# An antibody Fv against a Haliotis phosphatase-like protein

The target is a Haliotis protein annotated as phosphatidylglycerophosphatase and protein-tyrosine phosphatase 1-like, or possibly one domain of it. The site spans helices, a strand and adjoining loops, and is rich in lysine and arginine, with acidic residues among them.

Target sequence: MSMFAKIAFYPTVGYTLFMAQVSSRKYYNRINDTVVLGALPIKWILKELTAKESVTALVSVNENFELESLVPSKEDLRQRGIDQLQLPTVDYVGTPSQDNIRRAVDFITKYREKKETVYVHCKAGRTRSSTVVACYLMETYNYTPEQAVDFIKARRPHVWIREKQWNSIRTFYREIHKDPVSG

Starting Fv: VH: EVQLVESGGGLVQPGGSLRLSCAASGFTLSSNIIHWVRQAPGKGLEWVAYIRAGAGLTSYADSVKGRFTISADTSKNTAYLQMNSLRAEDTAVYYCAREVFEPSPDYGGDFTNYIAYWGQGTLVTVSS VL: DIQMTQSPSSLSASVGDRVTITCRASQSVYNDLAWYQQKPGKAPKLLIYSASTLQSGVPSRFSGSRSGTDFTLTISSLQPEDFATYYCQQYYALPYTFGQGTKVEIK

The predicted pose of the binder on its target:
């Protein structure tokens, strides 16, 4: 599984870039005033995100190897004034842990409170990163899981939320509506 | 060494305008956040505005919104506060301050932003 | 807006005393709380950020702590140079807000 993910990585990035040039699929899409959702922020895409979308922070829902060569390092981003939260998540079969989703939602909320923009991404911007955005929308706007996913799909139609992602989203929903005395 | 030097303060009549400058040295304005914070005589500190110079993002306190404009000229490494429609309650020492962007000591290398460096301040007096 | 309620507004103390200043936020600001020292005619000086982290060059007699929305600045043994006004500041949400200040005076 990990070997498959490494072999498929560069072709998938290339495919995502190609499809953004020749189809209606966008490399990234703005979800609301705070969140932009998309694929791997390679150097050129990052420049566009900062210039056109005013992105000042990243949430990277990636395996470590996916960030090593094509995305500036955390320190390089810091020198540019760009914050980054890295939440290691295995491609294809993984979903972010509940703890990492909580960290991501709090991080996005921090930047919402400062009226800035966060880019939430994974490799292709379809599955791992959309799970995080759905959870953020649920907490922030009191959406149900279905409402949050529908809101994302209306803005980025090619997101792909499978049963593992749905389970993770529904688990987060239950946690944020948990009665404090019921534990 | 990091330095912030304010200038442009002075006496102005109500309804008047004034432009403050904040000359930065020892760091690049384009990758940093600059704040204006003011202090009325004998009073506490009040946040006024911020700019993330590289992105052109700005925000203002409600007390100054629509009257003050923060801007930056990255080629001169200088931030500005244009103050219009000045009122007596705008009388204060105006500080420019740099927000730094450092790893949080608490968890996992998350960065945190906090105001670490302040200029000497420039006095603005609004009086008829 | 997040209100920062600082107490006391002033206190008198002698050199060598332990001094405690408190600050309460009207809602959670997590650890995004700074403490500043200001002497007359001077700019504020950062002492503590992230609620409890000591800024470089600040003496170890200064410390900060958090309990929920309550924050405390402690000076373990007051020195002559510590007579100043102290401010807390939240930097979780815009607008950034300061406490009203605590003036520490010679007894």
């Amino acid at each position: 599984m990990s070997m498959f993910a490494k072999i498929a990585f560069y072709p998938t990035v290339g495919y995502t870039l190609f499809m953004a040039q020749v189809s209606s699929r966008k490399y990234y899409n703005r979800i609301n005033d705070t969140v932009v959702l998309g694929a791997l922020p390679i150097k050129w895409i990052l420049k566009e995100l900062t210039a056109k979308e005013s992105v000042t922070a990243l949430v990277s829902v990636n395996e470590n190897f996916e960030l090593e060569s094509l995305v500036p390092s955390k320190e390089d981003l810091r020198q540019r004034g760009i914050d980054q939260l890295q939440l290691p998540t295995v491609d294809y079969v993984g979903t972010p842990s509940q703890d990492n989703i909580r960290r991501a939602v709090d991080f996005i909320t921090k930047y919402r409170e400062k009226k800035e923009t966060v880019y939430v991404h994974c490799k292709a911007g379809r599955t791992r990163s959309s799970t995080v955005v759905a959870c953020y929308l649920m907490e922030t706007y009191n959406y149900t899981p279905e409402q949050a996913v529908d809101f994302i799909k209306a803005r980025r139609p090619h997101v792909w939320i499978r049963e593992k992602q749905w389970n993770s989203i529904r688990t987060f929903y239950r946690e944020i509506h948990k009665d404090p005395v019921s534990g | 060494e990091v330095q912030l030097v304010e200038s442009g303060g002075g006496l102005v009549q109500p309804g008047g305008s004034l432009r403050l400058s904040c000359a930065a040295s020892g760091f690049t304005l384009s990758s940093n956040i600059i704040h204006w914070v003011r202090q009325a005589p004998g009073k506490g500190l009040e946040w006024v505005a911020y700019i993330r110079a590289g992105a052109g993002l700005t925000s203002y306190a409600d007390s100054v919104k629509g009257r003050f404009t923060i801007s930056a000229d990255t080629s001169k490494n200088t931030a500005y506060l244009q103050m219009n429609s000045l009122r007596a309650e705008d009388t204060a020492v105006y500080y420019c301050a740099r927000e730094v962007f450092e790893p949080s000591p608490d968890y996992g290398g998350d960065f945190t932003n906090y105001i670490a460096y302040w200029g000497q301040g420039t006095l603005v007096t609004v009086s008829s | 807006d997040i209100q920062m309620t600082q107490s006391p507004s002033s206190l008198s103390a002698s050199v060598g005393d332990r001094v405690t200043i408190t600050c309460r936020a009207s809602q959670s600001v997590y650890n995004d709380l700074a403490w500043y020292q200001q002497k007359p005619g001077k700019a504020p000086k950062l002492l503590i950020y992230s609620a409890s982290t000591l800024q470089s060059g600040v003496p170890s007699r200064f410390s900060g702590s958090r309990s929920g929305t309550d924050f405390t600045l402690t000076i373990s043994s007051l020195q002559p140079e510590d007579f100043a006004t102290y401010y807390c500041q939240q930097y979780y949400a815009l607008p950034y807000t300061f406490g009203q200040g605590t003036k520490v005076e010679i007894k």

Numbering is sequential along each chain and follows no antibody scheme. All structures and binding outcomes here are computer predictions, not measurements.

Mutant 1. The variant with heavy-chain serine 31 to arginine, heavy-chain phenylalanine 111 to glutamate and light-chain tyrosine 96 to phenylalanine is predicted to bind far more weakly than the starting design, the first running best. It has no reliable pose. Originally, heavy-chain Ser31 rests on target Arg80, heavy-chain Phe111 lies against target Lys74, Arg78 and Asp83, and light-chain Tyr96 hydrogen-bonds to target Lys114. Like-charge repulsion or the missing hydroxyl could be responsible.

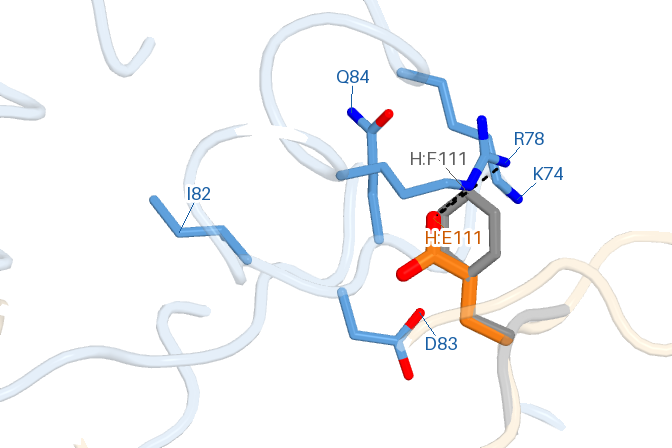
Heavy-chain phenylalanine 111 to glutamate near target Lys74, Arg78 and Asp83, with the old side chain gray, the new one orange and target residues blue. Dashes in these pictures mark polar contacts in a single prediction; only those that persist from model to model count as bonds in the text.

Mutant 2. With heavy-chain arginine 52 to asparagine, heavy-chain phenylalanine 111 to methionine and light-chain tyrosine 91 to aspartate, the modelled hold on the target is far weaker, and the pose is uncertain. Heavy-chain Arg52 ordinarily forms a salt bridge with target Glu116 and a hydrogen bond to the target's Gly81 backbone. Short, neutral asparagine is unlikely to replace both, though no edit can be singled out.

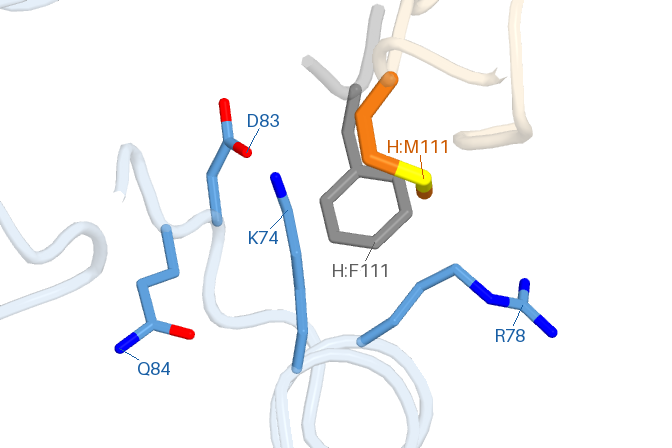
Heavy-chain phenylalanine 111 to methionine, laid onto the earlier pose, near target Lys74, Arg78 and Asp83.

Mutant 3. After heavy-chain tyrosine 50 to arginine, heavy-chain phenylalanine 111 to tyrosine and light-chain tyrosine 92 to valine, predicted binding is on par with the running best. Heavy-chain Arg50 trades hydrogen bonds to target Lys114 and Glu116 for a salt bridge with the latter, and heavy-chain Tyr111 preserves the ring's contacts. Light-chain Val92 only grazes target Glu113, where tyrosine packed, and heavy-chain Gly109 loses its bond to target Lys74. Gains and losses may cancel, and the edits are not kept.

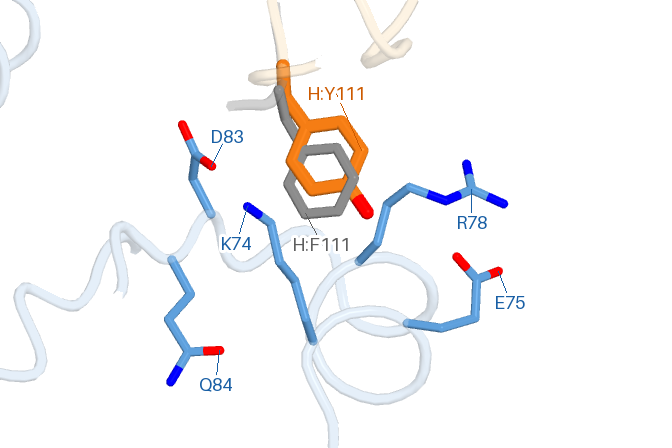
Heavy-chain phenylalanine 111 to tyrosine near target Lys74, Arg78 and Asp83.

Mutant 4. Heavy-chain glycine 109 becomes leucine, light-chain tyrosine 92 aspartate and light-chain leucine 94 methionine. Predicted affinity worsens greatly, and no dependable pose emerges. Leucine may distort the CDR-H3 backbone where glycine bonds to target Lys74. Equally, aspartate may be repelled by target Glu113, against which the tyrosine lay.

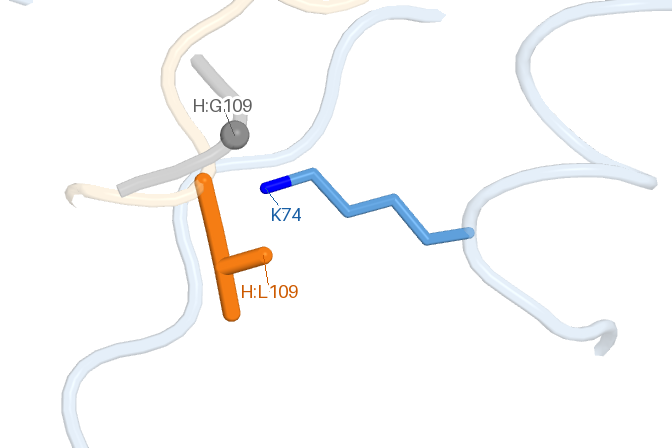
Heavy-chain glycine 109 to leucine, laid onto the earlier pose, near target Lys74.

Mutant 5. Checked in silico, heavy-chain tyrosine 50 to aspartate, heavy-chain glutamate 102 to tryptophan and light-chain tyrosine 96 to glutamate look like a large downgrade. The complex cannot be placed with confidence. The glutamate only brushed target Arg78, but both tyrosines hydrogen-bonded to target Lys114, and heavy-chain Tyr50 also to target Glu116. Shorter acids may miss these partners and repel Glu116.

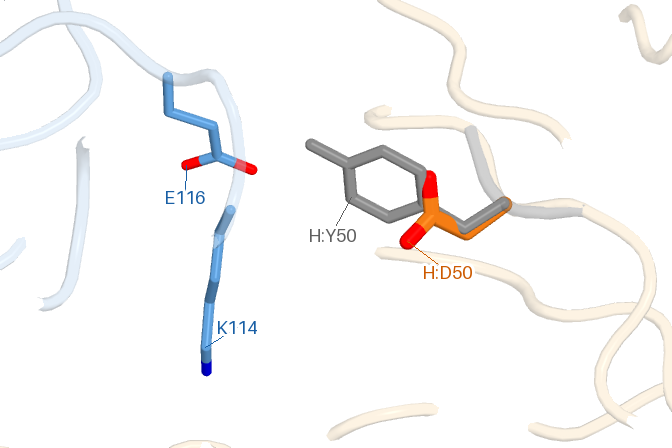
Heavy-chain tyrosine 50 to aspartate, laid onto the earlier pose, near target Lys114 and Glu116.

Mutant 6. For heavy-chain proline 103 to glutamate, the prediction is that binding is sharply down, with no trustworthy pose. This CDR-H3 proline makes only glancing contact with target Arg78, too little to explain the result. Its ring restricts the backbone, so it may matter by shaping the loop.

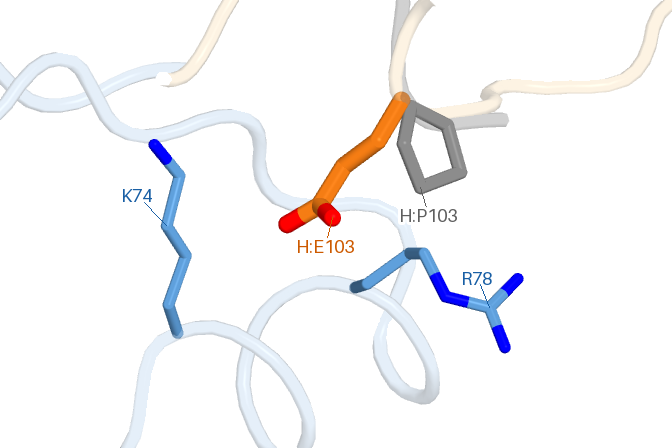
Heavy-chain proline 103 to glutamate, laid onto the earlier pose, near target Lys74 and Arg78.

Mutant 7. The light-chain tyrosine 92 to leucine variant is predicted to be a far weaker binder than the running best, and its pose is unresolved. The CDR-L3 ring that lay on target Glu113 is gone. Yet valine was tolerated here alongside other edits in mutant 3, so lost packing is an incomplete explanation.

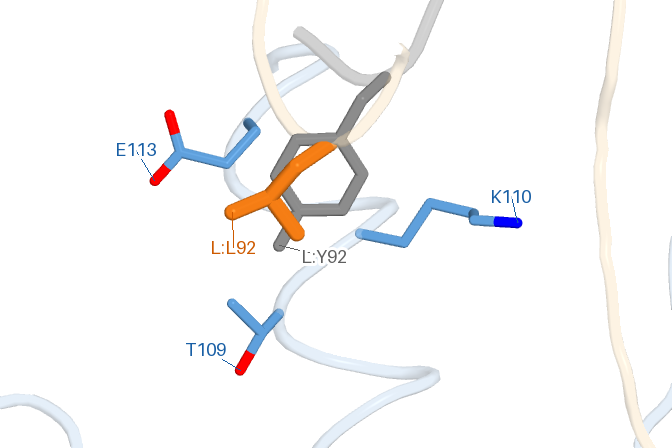
Light-chain tyrosine 92 to leucine near target Thr109, Lys110 and Glu113.

Mutant 8. With heavy-chain tyrosine 107 to proline, the computed hold on the target is stronger, and this becomes the running best. The tyrosine had no steady contact, and proline merely skims target Lys74 and Gln86. Next door, however, heavy-chain Gly108 gains a backbone-to-backbone hydrogen bond with Gln86, in the target's strand. Proline plausibly sets CDR-H3 in a shape suited to that pairing.

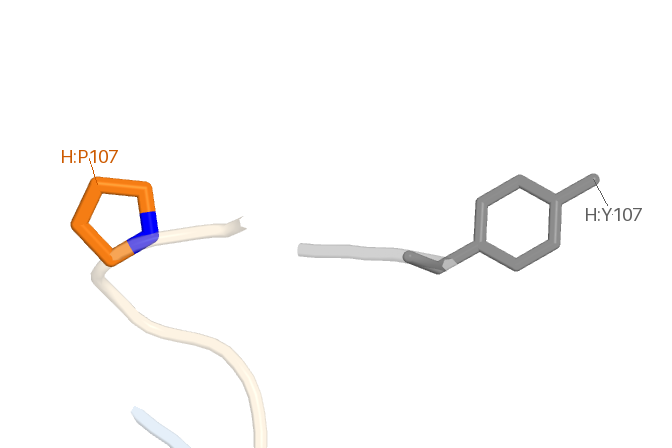
Heavy-chain tyrosine 107 to proline, with the old binder laid onto the new pose and no target residue close enough to be drawn.

Mutant 9. After heavy-chain glycine 109 to serine, predicted binding is worse than that of the running best. Serine hydrogen-bonds to target Asp83 and Lys110, and salt bridges to target Lys74 and Arg78 appear elsewhere. But glycine's backbone bond to target Lys74 goes, as do heavy-chain Gly108's bond to target Gln86 and heavy-chain Pro103's packing on target Arg78. The loop's backbone fit seems to outweigh extra polar contacts.

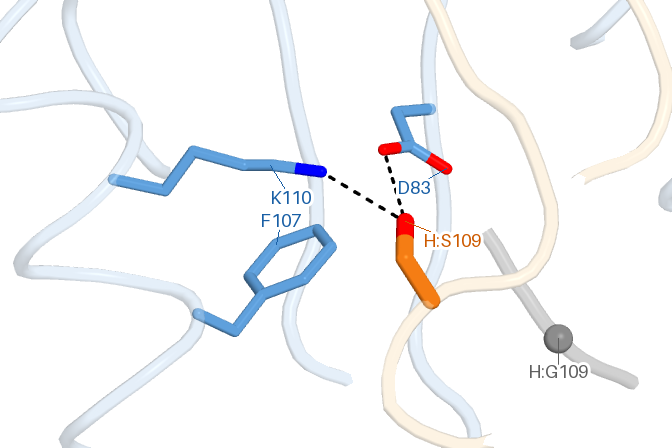
Heavy-chain glycine 109 to serine, with the old binder laid onto the new pose, near target Asp83, Phe107 and Lys110.

Mutant 10. Heavy-chain glycine 109 becomes aspartate, heavy-chain phenylalanine 111 methionine and light-chain aspartate 32 glutamate. Predicted affinity worsens. The longer light-chain Glu32 forms a salt bridge with target Lys114, but neither new heavy-chain residue keeps its predecessor's contact with target Lys74. Backbone bonds to target Arg78, Asp83 and Gln86 also vanish, again suggesting a displaced CDR-H3.

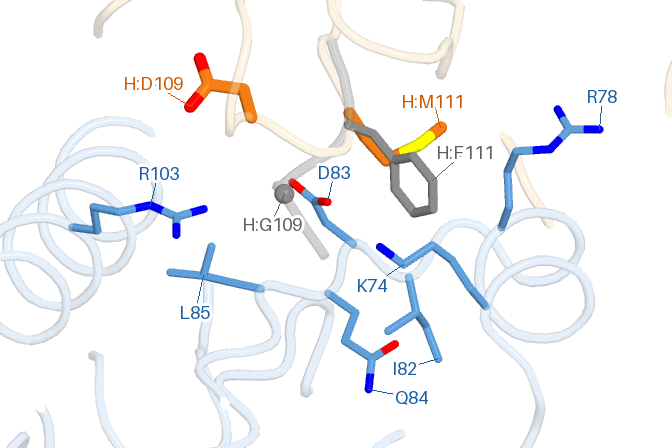
Heavy-chain phenylalanine 111 to methionine and glycine 109 to aspartate near target Lys74, Arg78, Asp83 and Arg103.

Mutant 11. Checked in silico, light-chain leucine 94 to glutamine looks like a downgrade. Glutamine retains the backbone bond with target Glu113 and the packing on target Lys114, and adds a hydrogen bond to that lysine's backbone. These contacts do not explain the decline, though a polar amide may cost more to strip of water than its bond repays.

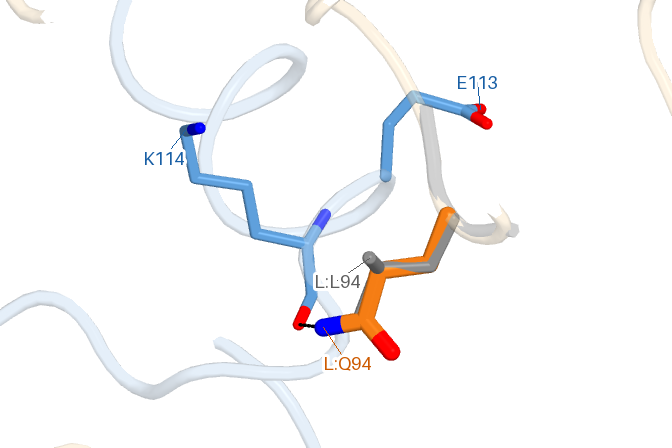
Light-chain leucine 94 to glutamine near target Glu113 and Lys114.

Mutant 12. For heavy-chain glycine 108 to leucine, heavy-chain aspartate 110 to serine and light-chain tyrosine 91 to aspartate, the prediction is that binding is up. All are carried forward. Leucine keeps the backbone bond to target Gln86 and adds packing on target Gln86 and Pro88. The old aspartate paired with target Lys110 but sat close to like-charged target Asp83, whereas neutral serine hydrogen-bonds to both. Light-chain Asp91 retains the backbone bond to target Lys114. Added packing and relieved repulsion are plausible but inseparable causes.

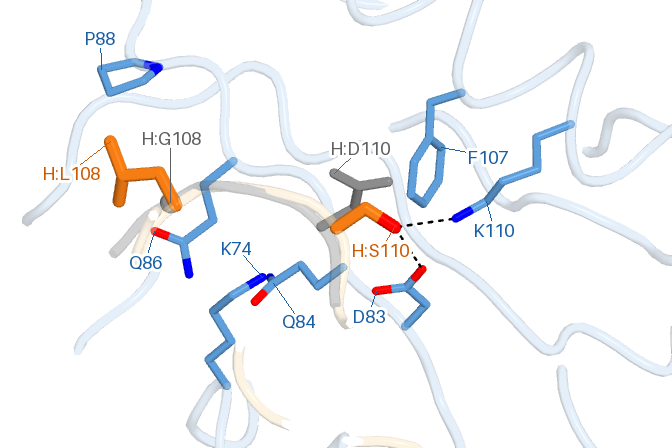
Heavy-chain aspartate 110 to serine and glycine 108 to leucine near target Asp83, Gln86, Pro88, Phe107 and Lys110.

Mutant 13. The variant with heavy-chain serine 31 to aspartate, heavy-chain alanine 53 to proline and light-chain tyrosine 30 to lysine is predicted to bind more strongly than the running best, and replaces it. Aspartate rests on target Arg80 as serine did, now with a complementary charge but no salt bridge. The other new residues make no steady contact. Heavy-chain Arg52 gains packing on target Glu116 and heavy-chain Phe111 on target Gly81 and Ile82, while heavy-chain Phe101 loses some of its own. The benefit may lie in this resettling.

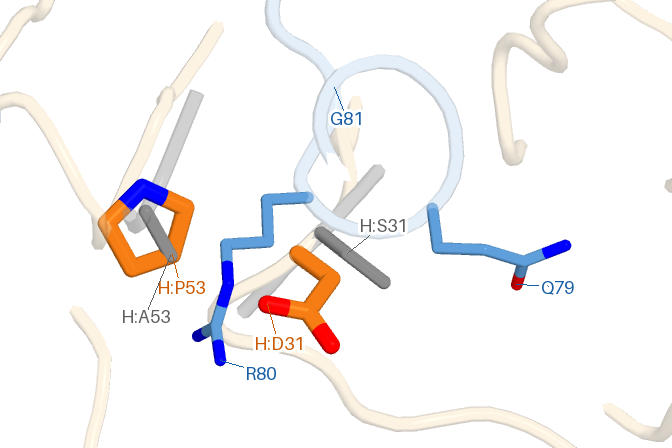
Heavy-chain serine 31 to aspartate and alanine 53 to proline near target Gln79, Arg80 and Gly81.

Mutant 14. With heavy-chain aspartate 31 to glutamine, phenylalanine 101 to lysine and proline 103 to aspartate, the modelled hold is far weaker. Glutamine leaves target Arg80 for the backbone of target Gln79, and the new aspartate forms a salt bridge with target Arg78. However, lysine loses phenylalanine's backbone bond to that arginine and scarcely meets target Gly81, while heavy-chain Leu108 loses its packing. As in mutant 6, replacing the proline may unsettle the loop.

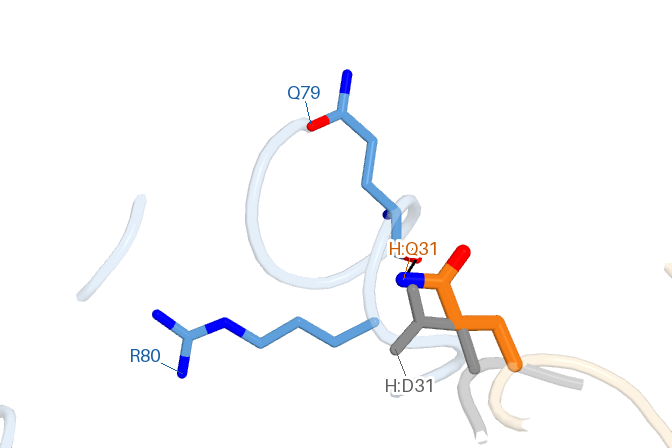
Heavy-chain aspartate 31 to glutamine near target Gln79 and Arg80.

Mutant 15. After heavy-chain phenylalanine 111 to arginine, predicted binding is far worse than that of the running best. Arginine keeps the backbone bonds to target Asp83 and Lys110 and adds a bond to the target's Gly81 backbone. It gives up the ring's packing on target Arg78, Gly81 and Ile82, and heavy-chain Phe101 loses its bond to Arg78. A flexible cation probably suits this spot, beside a target arginine, less well than a flat, neutral ring.

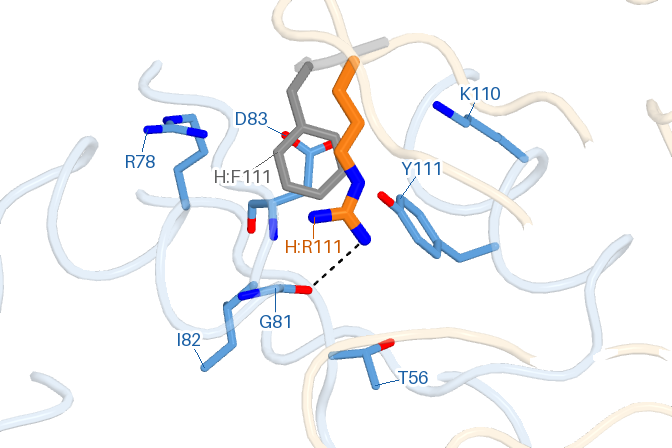
Heavy-chain phenylalanine 111 to arginine near target Arg78, Gly81, Ile82, Asp83 and Lys110.

The overall best is mutant 13, which includes the edits of mutants 8 and 12. It has a confidently modelled interface and is predicted to bind far better than the starting design.

Final Fv: VH: EVQLVESGGGLVQPGGSLRLSCAASGFTLSDNIIHWVRQAPGKGLEWVAYIRPGAGLTSYADSVKGRFTISADTSKNTAYLQMNSLRAEDTAVYYCAREVFEPSPDPLGSFTNYIAYWGQGTLVTVSS VL: DIQMTQSPSSLSASVGDRVTITCRASQSVKNDLAWYQQKPGKAPKLLIYSASTLQSGVPSRFSGSRSGTDFTLTISSLQPEDFATYYCQQDYALPYTFGQGTKVEIK

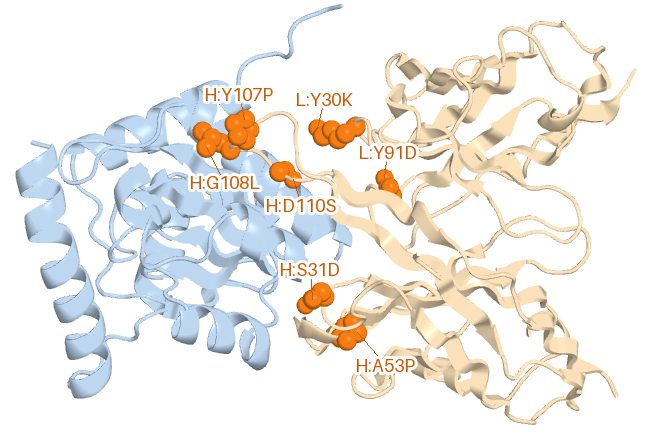
The final complex, with the target pale blue, the binder pale orange and side chains that differ from the start as orange spheres.

The predictions favor a CDR-H3 whose backbone bonds to target Lys74, Arg78, Asp83, Gln86 and Lys110. On the heavy chain, that points to prolines at 103 and 107, glycine at 109, and an aromatic ring at 111 covering target Arg78 and Gly81 to Asp83. With less certainty, since they arrived together, the predictions favor leucine at heavy-chain 108 against target Pro88, and a small, neutral hydroxyl at heavy-chain 110 between target Asp83 and Lys110.

Around target Glu113, Lys114 and Glu116, the favored design keeps heavy-chain Tyr50 and Arg52 and light-chain Tyr92, Leu94 and Tyr96. The predictions argue against a side chain at heavy-chain 109, a charge at heavy-chain 111, and acids added merely because the site is basic. New salt bridges and hydrogen bonds do not appear to compensate when packing and backbone fit are lost.